Designing a minibinder against a Labrys glyoxalase

The target, a glyoxalase from Labrys: MNQAVTARLTGAIPTLASLSFEETTQFYQRLGFEVLHSDISFLLLHRDGVRVSFWLTGNRRVPQATSCWLEVTGIAALYEHFNALNIVHRKGHLEAKPWGTREFSITDCHGNLIRFAEQLQEH

The starting binder, 65 residues long: QDYSHLSEEEKDRKMDELMAEYKEVIKKGKLTEKVKQRFVREVKKIGLLSEPQSLNYIDNAYFQV

Predicted structure:
Amino acid sequence: MNQAVTARLTGAIPTLASLSFEETTQFYQRLGFEVLHSDISFLLLHRDGVRVSFWLTGNRRVPQATSCWLEVTGIAALYEHFNALNIVHRKGHLEAKPWGTREFSITDCHGNLIRFAEQLQEH
Amino acid sequence: QDYSHLSEEEKDRKMDELMAEYKEVIKKGKLTEKVKQRFVREVKKIGLLSEPQSLNYIDNAYFQV
């Protein structure tokens, strides 16, 4: 069945940096991600329809200068899960923000900063 | 200070020292915007990261404390 299609953006895929795709895969699998694709230069992980990609670097400081945001629902439950893994730093704890979200953050095994946000619902 | 004469190894050690100092400022609750911008300038001077990467590097370090 073929009809005219209006072009739409359907999402974004963050690009992060990895020192070792094996280590990155192991870290993110503990967070419920699965591998969609892996080769010598490119790693693609996914969870819940959200994709995150990685390129390989030898510079240990590059991942530490890289970050992304992931929009989520059920952020309190996600936070409890990740906090139990001991990967949430004190400054990254779950907190309501003045701009109307709840947020927390983690750093991955190579120092990429992953920030999670859920829009607070008004009543 | 001028870091252009340092080896890559010397720059790497200087960066580790600088970031340890920055994280101590955060731990002690003494971070201000002026202090942050001073550390951004010092990271840029070392030259191990591009200018946009240097800013992100400092920003990310806050969340590692």
């Amino acid at each position: 069945m073929n009809q005219a299609v209006t072009a739409r953006l359907t999402g974004a895929i963050p690009t992060l940096a990895s020192l070792s795709f094996e280590e990155t895969t192991q870290f993110y699998q503990r967070l419920g991600f699965e591998v969609l694709h892996s080769d010598i230069s490119f790693l693609l992980l996914h969870r819940d329809g959200v994709r995150v990609s990685f390129w390989l670097t030898g510079n240990r400081r590059v991942p530490q200068a890289t970050s992304c945001w992931l929009e989520v629902t059920g952020i309190a439950a996600l936070y409890e899960h990740f906090n139990a893994l001991n990967i949430v730093h004190r400054k990254g704890h779950l907190e309501a923000k003045p701009w109307g979200t709840r947020e927390f953050s983690i750093t991955d095994c190579h120092g990429n900063l992953i920030r999670f946000a859920e829009q607070l619902q008004e009543h | 200070q001028d870091y252009s004469h340092l080896s890559e190894e010397e720059k790497d050690r200087k960066m580790d020292e600088l970031m340890a100092e920055y994280k101590e400022v955060i731990k002690k609750g003494k971070l201000t915007e002026k202090v942050k911008q001073r550390f951004v300038r010092e990271v840029k001077k070392i030259g191990l990261l591009s200018e946009p990467q240097s800013l992100n590097y400092i920003d990310n370090a806050y969340f590692q404390v």

The site spans the target's N59 to S67, its H89 to G92 loop, and strand residues including L113 and R115. The binder's first helix sets D12 and D16 against the target's R60 and R61. Its third helix brings Y57 to the target's R61, Q64 and A65, N60 to the target backbone, Y62 to K91, and F63 to L113 and R115.

Every structure and binding outcome here comes from computation, not experiment. Each mutant carries several swaps in the binder and is compared with the baseline, the best design so far.

1. Relative to the baseline, L49->I + Y62->R + F63->W is predicted to weaken the interaction. The tryptophan adds contacts with the target's K91, G92, S105 and H89 backbone, and isoleucine still rests on target R61. Arginine, however, only grazes target K91, where tyrosine packed; losing that ring may outweigh the gains.

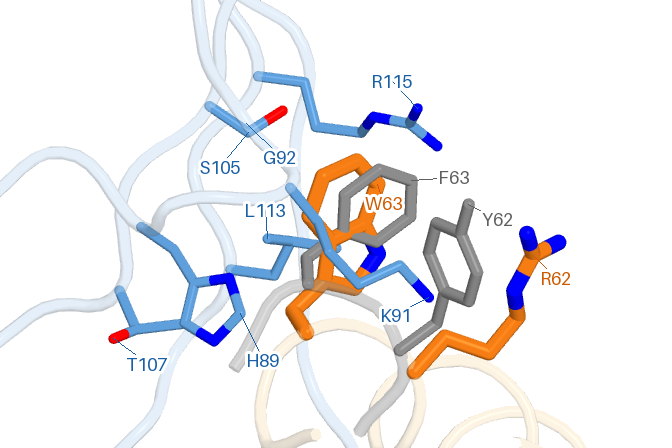
F63->W and Y62->R near target K91, L113 and R115, with old side chains gray, new ones orange and target residues blue. The close-ups each come from a single predicted structure, whose polar contacts are dashed; the description keeps to bonds found in a majority of the models.

2. Against the target, F39->T + N60->Q + Q64->F makes for a worse predicted binder. Position 39 has no steady contact either way, and glutamine keeps asparagine's hydrogen bonds to the target's Q64 and T66 backbone. The new phenylalanine trades a backbone bond to target H89 for packing on Q64, T107 and G111, while binder F63 leaves target R115. The contacts reveal no single cause.

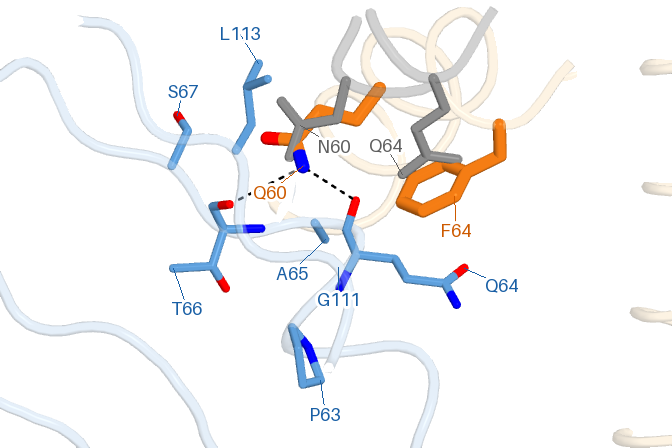
N60->Q and Q64->F near target Q64, T66, G111 and L113.

3. Taken together, D12->E + N60->R + Q64->F appears in the model to disfavor binding strongly. Arginine adds bonds to the target's P63 and G111 backbone, but glutamate pairs only with target R61. Binder Y62 and V65 stop packing on target K91, and F63 leaves R115, suggesting that the bulkier residues unseat the helix end.

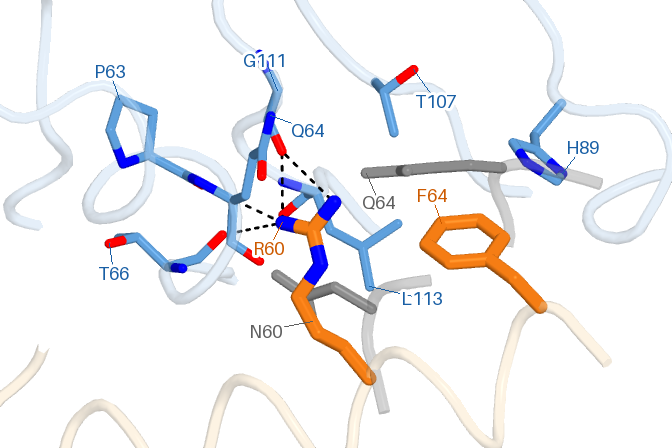
N60->R and Q64->F near target P63, T66, T107 and L113.

4. After I26->M + Y57->N + Y62->R, the binder is expected to show a large loss in affinity, and it cannot be placed reliably. Isoleucine only brushed target K91, but the two tyrosines covered K91 and the R61, Q64 and A65 patch. Removing both rings plausibly costs too much packing.

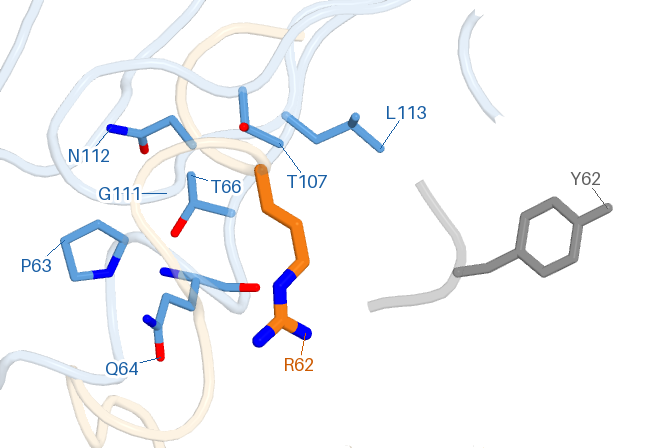
Y62->R, laid onto the earlier pose, with target Q64, T107 and L113.

5. With N60->H + F63->P + V65->R, the modelled binder is far looser than the baseline. Histidine bonds to target S67 but loses the T66 backbone bond, and arginine leaves target K91 for W69, W99 and a salt bridge with E103. Proline abandons target L113 and R115 and, lacking an amide hydrogen, may also distort the helix.

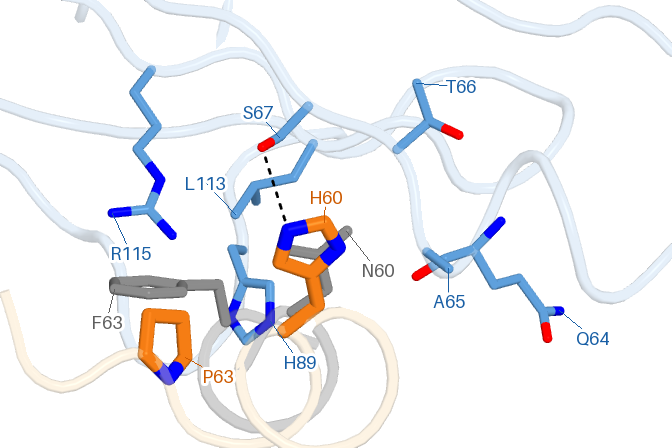
N60->H and F63->P near target S67, H89, L113 and R115.

6. K27->Y + Y62->D + F63->Q makes the predicted interaction weaker. Position 27 stays off the interface. Aspartate forms a backbone hydrogen bond with target K91 but no salt bridge, and binder V65 stops packing there. Glutamine still touches target L113 and R115, though probably less effectively than a broad ring.

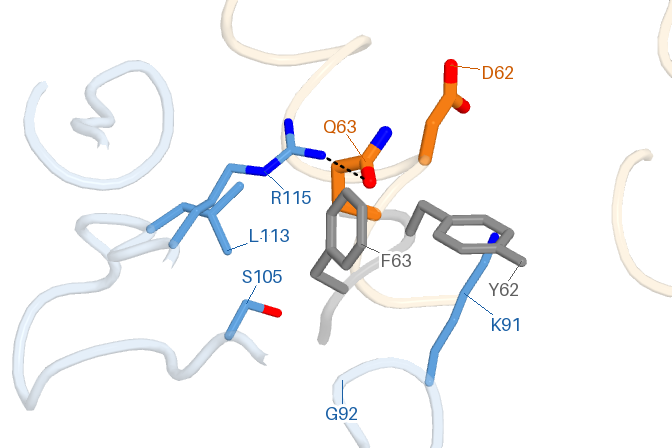
F63->Q and Y62->D near target K91, L113 and R115.

7. D12->E + Y57->F + F63->W makes for a better predicted binder and becomes the baseline. Glutamate keeps the salt bridges to target R60 and R61. Phenylalanine gives up tyrosine's contacts with R61, including a hydrogen bond, but stays on target Q64 and A65. Tryptophan extends the packing from target L113 and R115 to K91. Unlike mutant 1, this one retains binder Y62, which may let the larger ring pay off, although no swap is isolated.

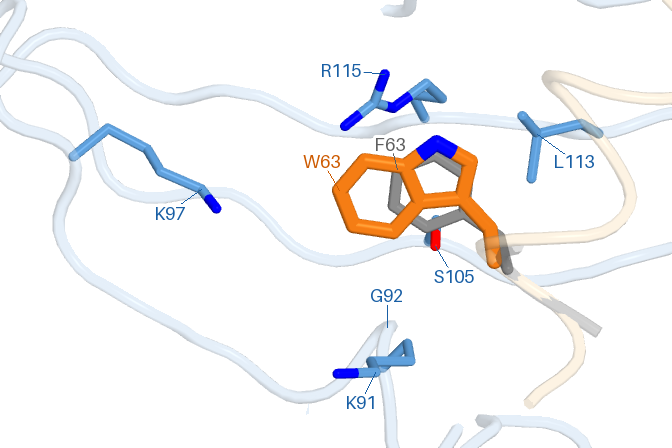
F63->W near target K91, L113 and R115.

8. As a set, Q53->A + Y62->K + W63->K is computed to disfavor binding heavily. Position 53 makes only glancing contact before and after. Lysine 62 hardly reaches target K91, and lysine 63 keeps L113 but puts a positive charge near target K97 and R115. Lost ring packing and repulsion probably act together.

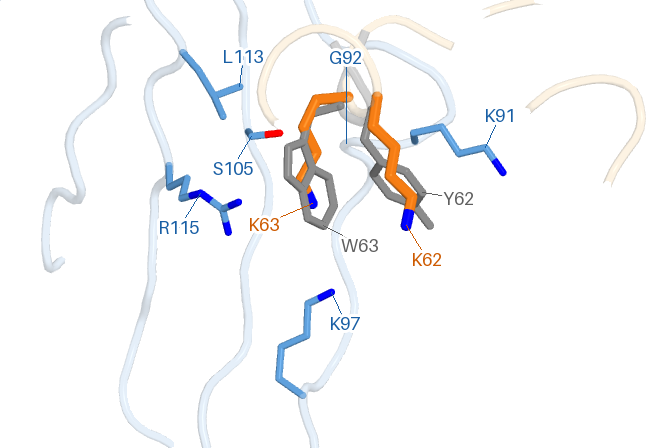
W63->K and Y62->K near target K91, K97 and R115.

9. After M19->Q + L48->F, the binder shows a predicted gain in affinity, and both swaps join the baseline. Position 19 only skims target Q64 with either side chain. Phenylalanine keeps leucine's backbone bond to target N59 and adds packing on R61. An aromatic face suits arginine's flat, charged end, making this the likelier contributor, though it is not tested alone.

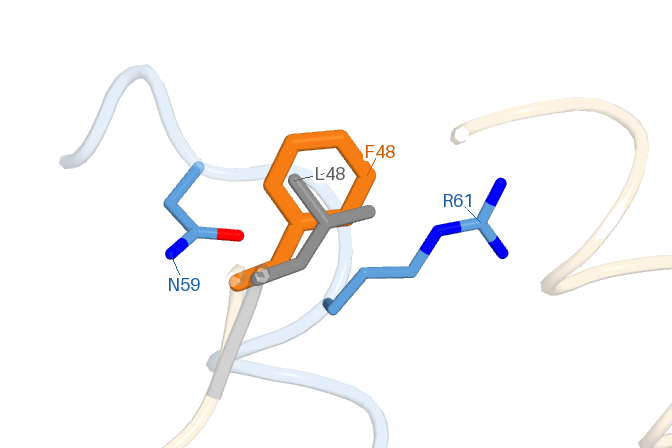
L48->F beside target N59 and R61.

10. E12->Q + L49->F + N60->D gives a much looser predicted binder, with no dependable placement on the target. Glutamine cannot form glutamate's salt bridge with target R61, and phenylalanine enlarges a residue packed against R61, V62 and A65. Aspartate lacks the side-chain amide that likely donates hydrogen bonds to the target backbone. Any of these could contribute.

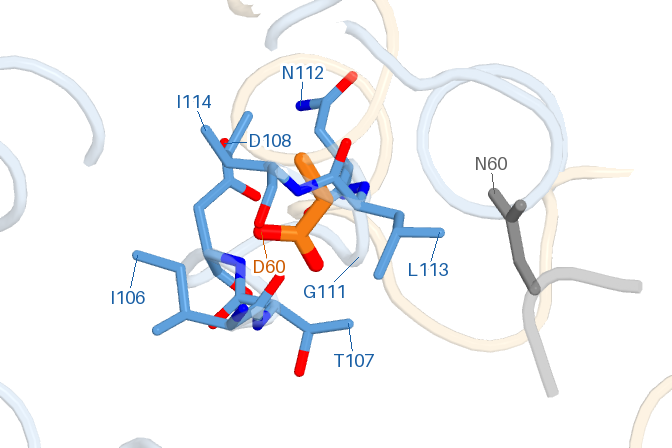
N60->D, laid onto the earlier pose, with target T107, G111 and L113.

11. Relative to the baseline, Q53->R + Y62->R makes the modelled interaction much weaker. The binder adopts a different pose: position 53 goes from brushing target V62 and A65 to brushing S41, and position 62 loses K91 altogether. Two more positive charges may be unwelcome at a site rich in lysine and arginine.

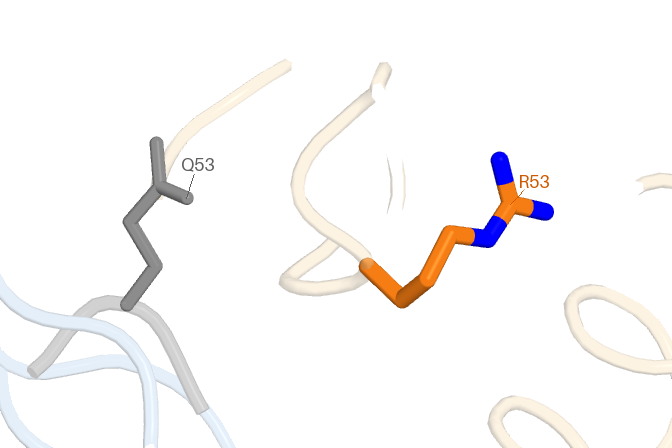
Q53->R, with the old binder laid onto the new pose and no target residue near enough to draw.

12. E12->N + Q53->E + F57->K makes for a far worse predicted binder, and no trustworthy pose emerges. Position 53 had little contact to lose. Asparagine removes the charge that paired with target R61, and lysine replaces the ring on target Q64 and A65. As in mutant 4, a polar residue at 57 seems a poor substitute.

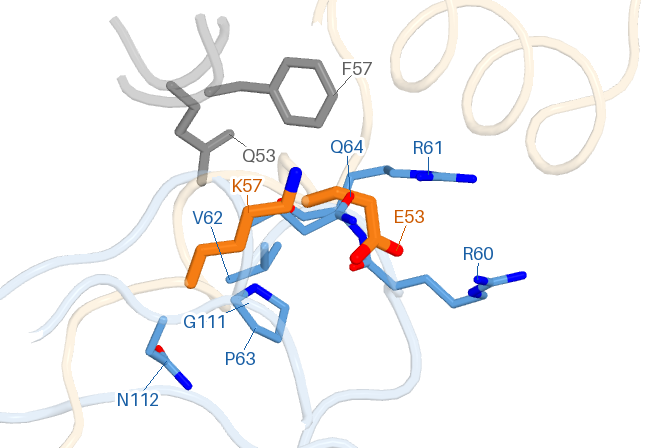
F57->K and Q53->E, laid onto the earlier pose, with target R61, V62 and Q64.

13. In combination, I26->V + Y62->H + W63->F is predicted to disfavor binding sharply. Valine loses a faint contact with target K91, histidine fails to hold that lysine, and phenylalanine reaches only L113 and R115. Binder V65 also loses its backbone bonds to target R90 and K91. Even conservative swaps, it seems, can release this loop.

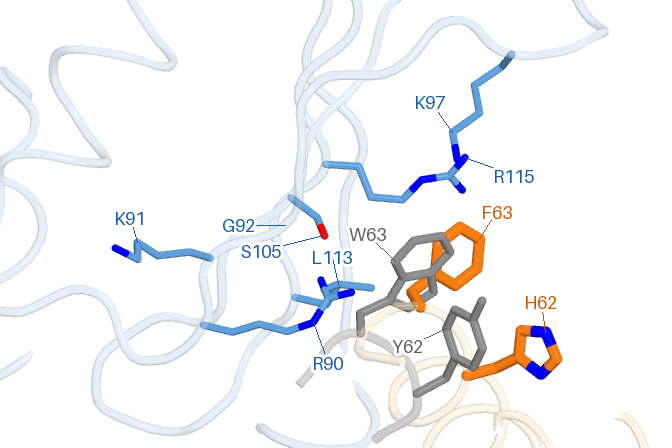
W63->F and Y62->H near target R90, K91, L113 and R115.

14. After E12->D + F48->R + L49->R, a large loss in affinity is expected. The pose changes, leaving positions 12 and 49 without steady contacts and arginine 48 on target W55. Aspartate paired with target R61 in the starting design, so the likelier cause is the two arginines replacing hydrophobic residues beside that positive charge.

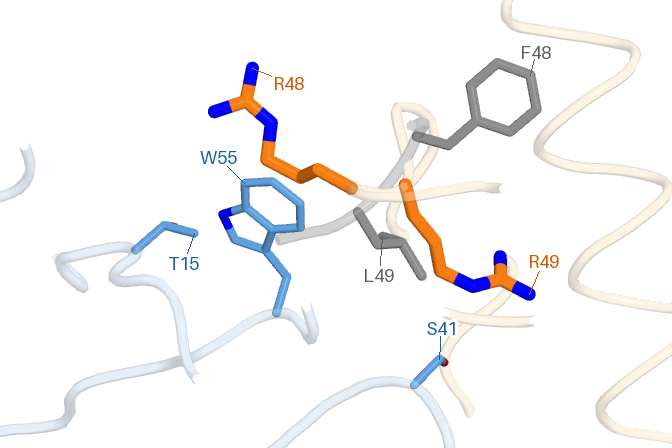
L49->R and F48->R, with the old binder laid onto the new pose, near target T15, S41 and W55.

15. With Q19->M + W63->L + V65->Q, the computed binding is far looser. Position 19 loses only a marginal contact. Leucine touches target L113 but neither K91 nor R115, while glutamine packs on K91 without valine's backbone bonds to R90 and K91. Hydrophobicity alone at 63 appears insufficient.

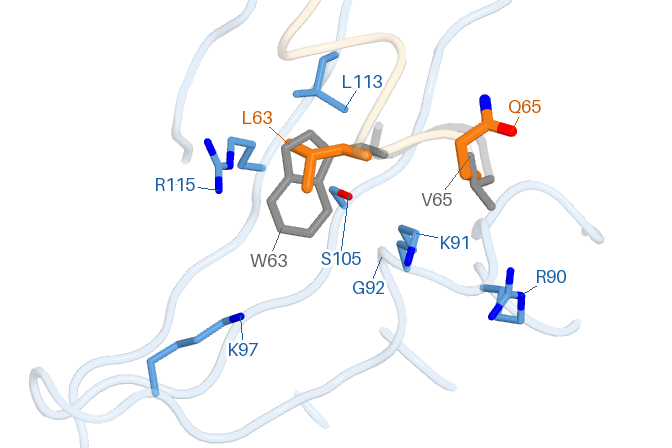
W63->L and V65->Q near target R90, K91, L113 and R115.

16. L49->F + V65->L is predicted to weaken the interaction greatly. Phenylalanine keeps target R61 and A65 but loses V62, and neighboring binder F48 loses its bond to target N59. Leucine 65 merely skirts the target's H89 to K91, without the backbone bonds. Binder D16 gains a salt bridge with target R60, but the larger side chains apparently fit poorly.

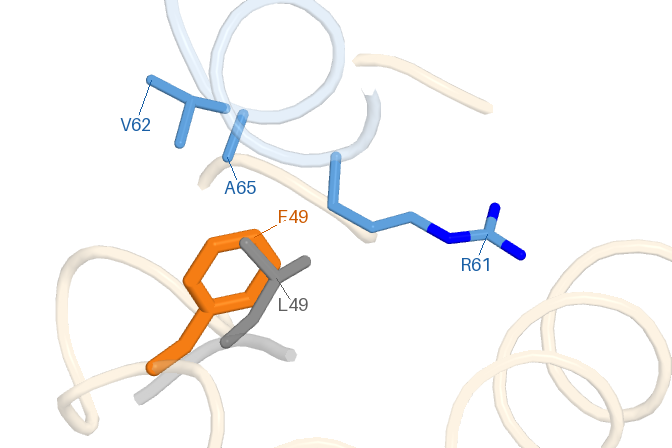
L49->F beside target R61, V62 and A65.

17. W63->T + Q64->H makes for a much worse predicted binder. Threonine retains only target L113, and histidine moves from target H89 to a hydrogen bond with T107. Binder V65, though unchanged, again loses its backbone bonds, suggesting that the preceding residues help position it.

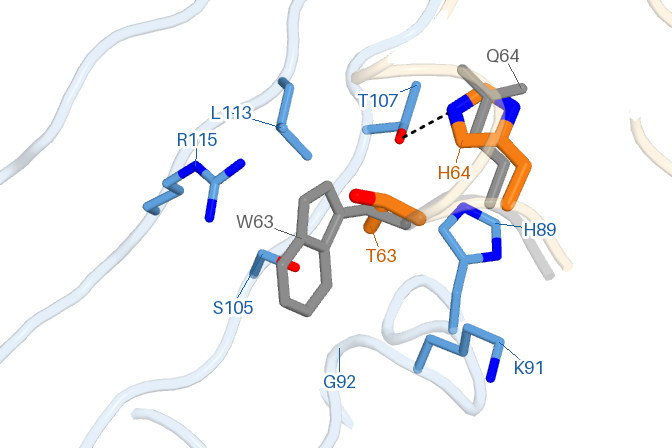
W63->T and Q64->H near target H89, T107 and L113.

The best design overall is mutant 9, which carries D12->E + M19->Q + L48->F + Y57->F + F63->W. It has a confidently modelled interface and is predicted to bind better than the start.

Its sequence: QDYSHLSEEEKERKMDELQAEYKEVIKKGKLTEKVKQRFVREVKKIGFLSEPQSLNFIDNAYWQV

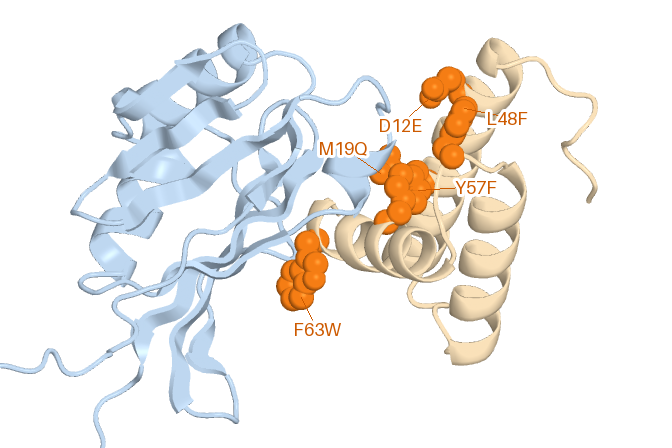
The final complex, with the target pale blue, the binder pale orange and side chains that differ from the start as orange spheres.

What does this target want? Because the swaps come in groups, each preference is an inference. Around target R61, the predictions favor acidic residues at binder positions 12 and 16, with M15, F48 and L49 supplying packing. Along the third helix, they favor a ring at 57 over target Q64 and A65, and asparagine at 60 to bond with the target backbone. At the binder's end, they favor Y62 against target K91, W63 spanning K91, L113 and R115, Q64 against H89, and a compact V65 whose backbone pairs with R90 and K91.

The predictions discourage positive charges at binder positions 48, 49, 53, 57, 62 and 63, smaller or non-aromatic replacements for the rings, and extra bulk at 49, 60, 64 and 65. New hydrogen bonds do not seem to compensate when the packing on the target's basic side chains is lost.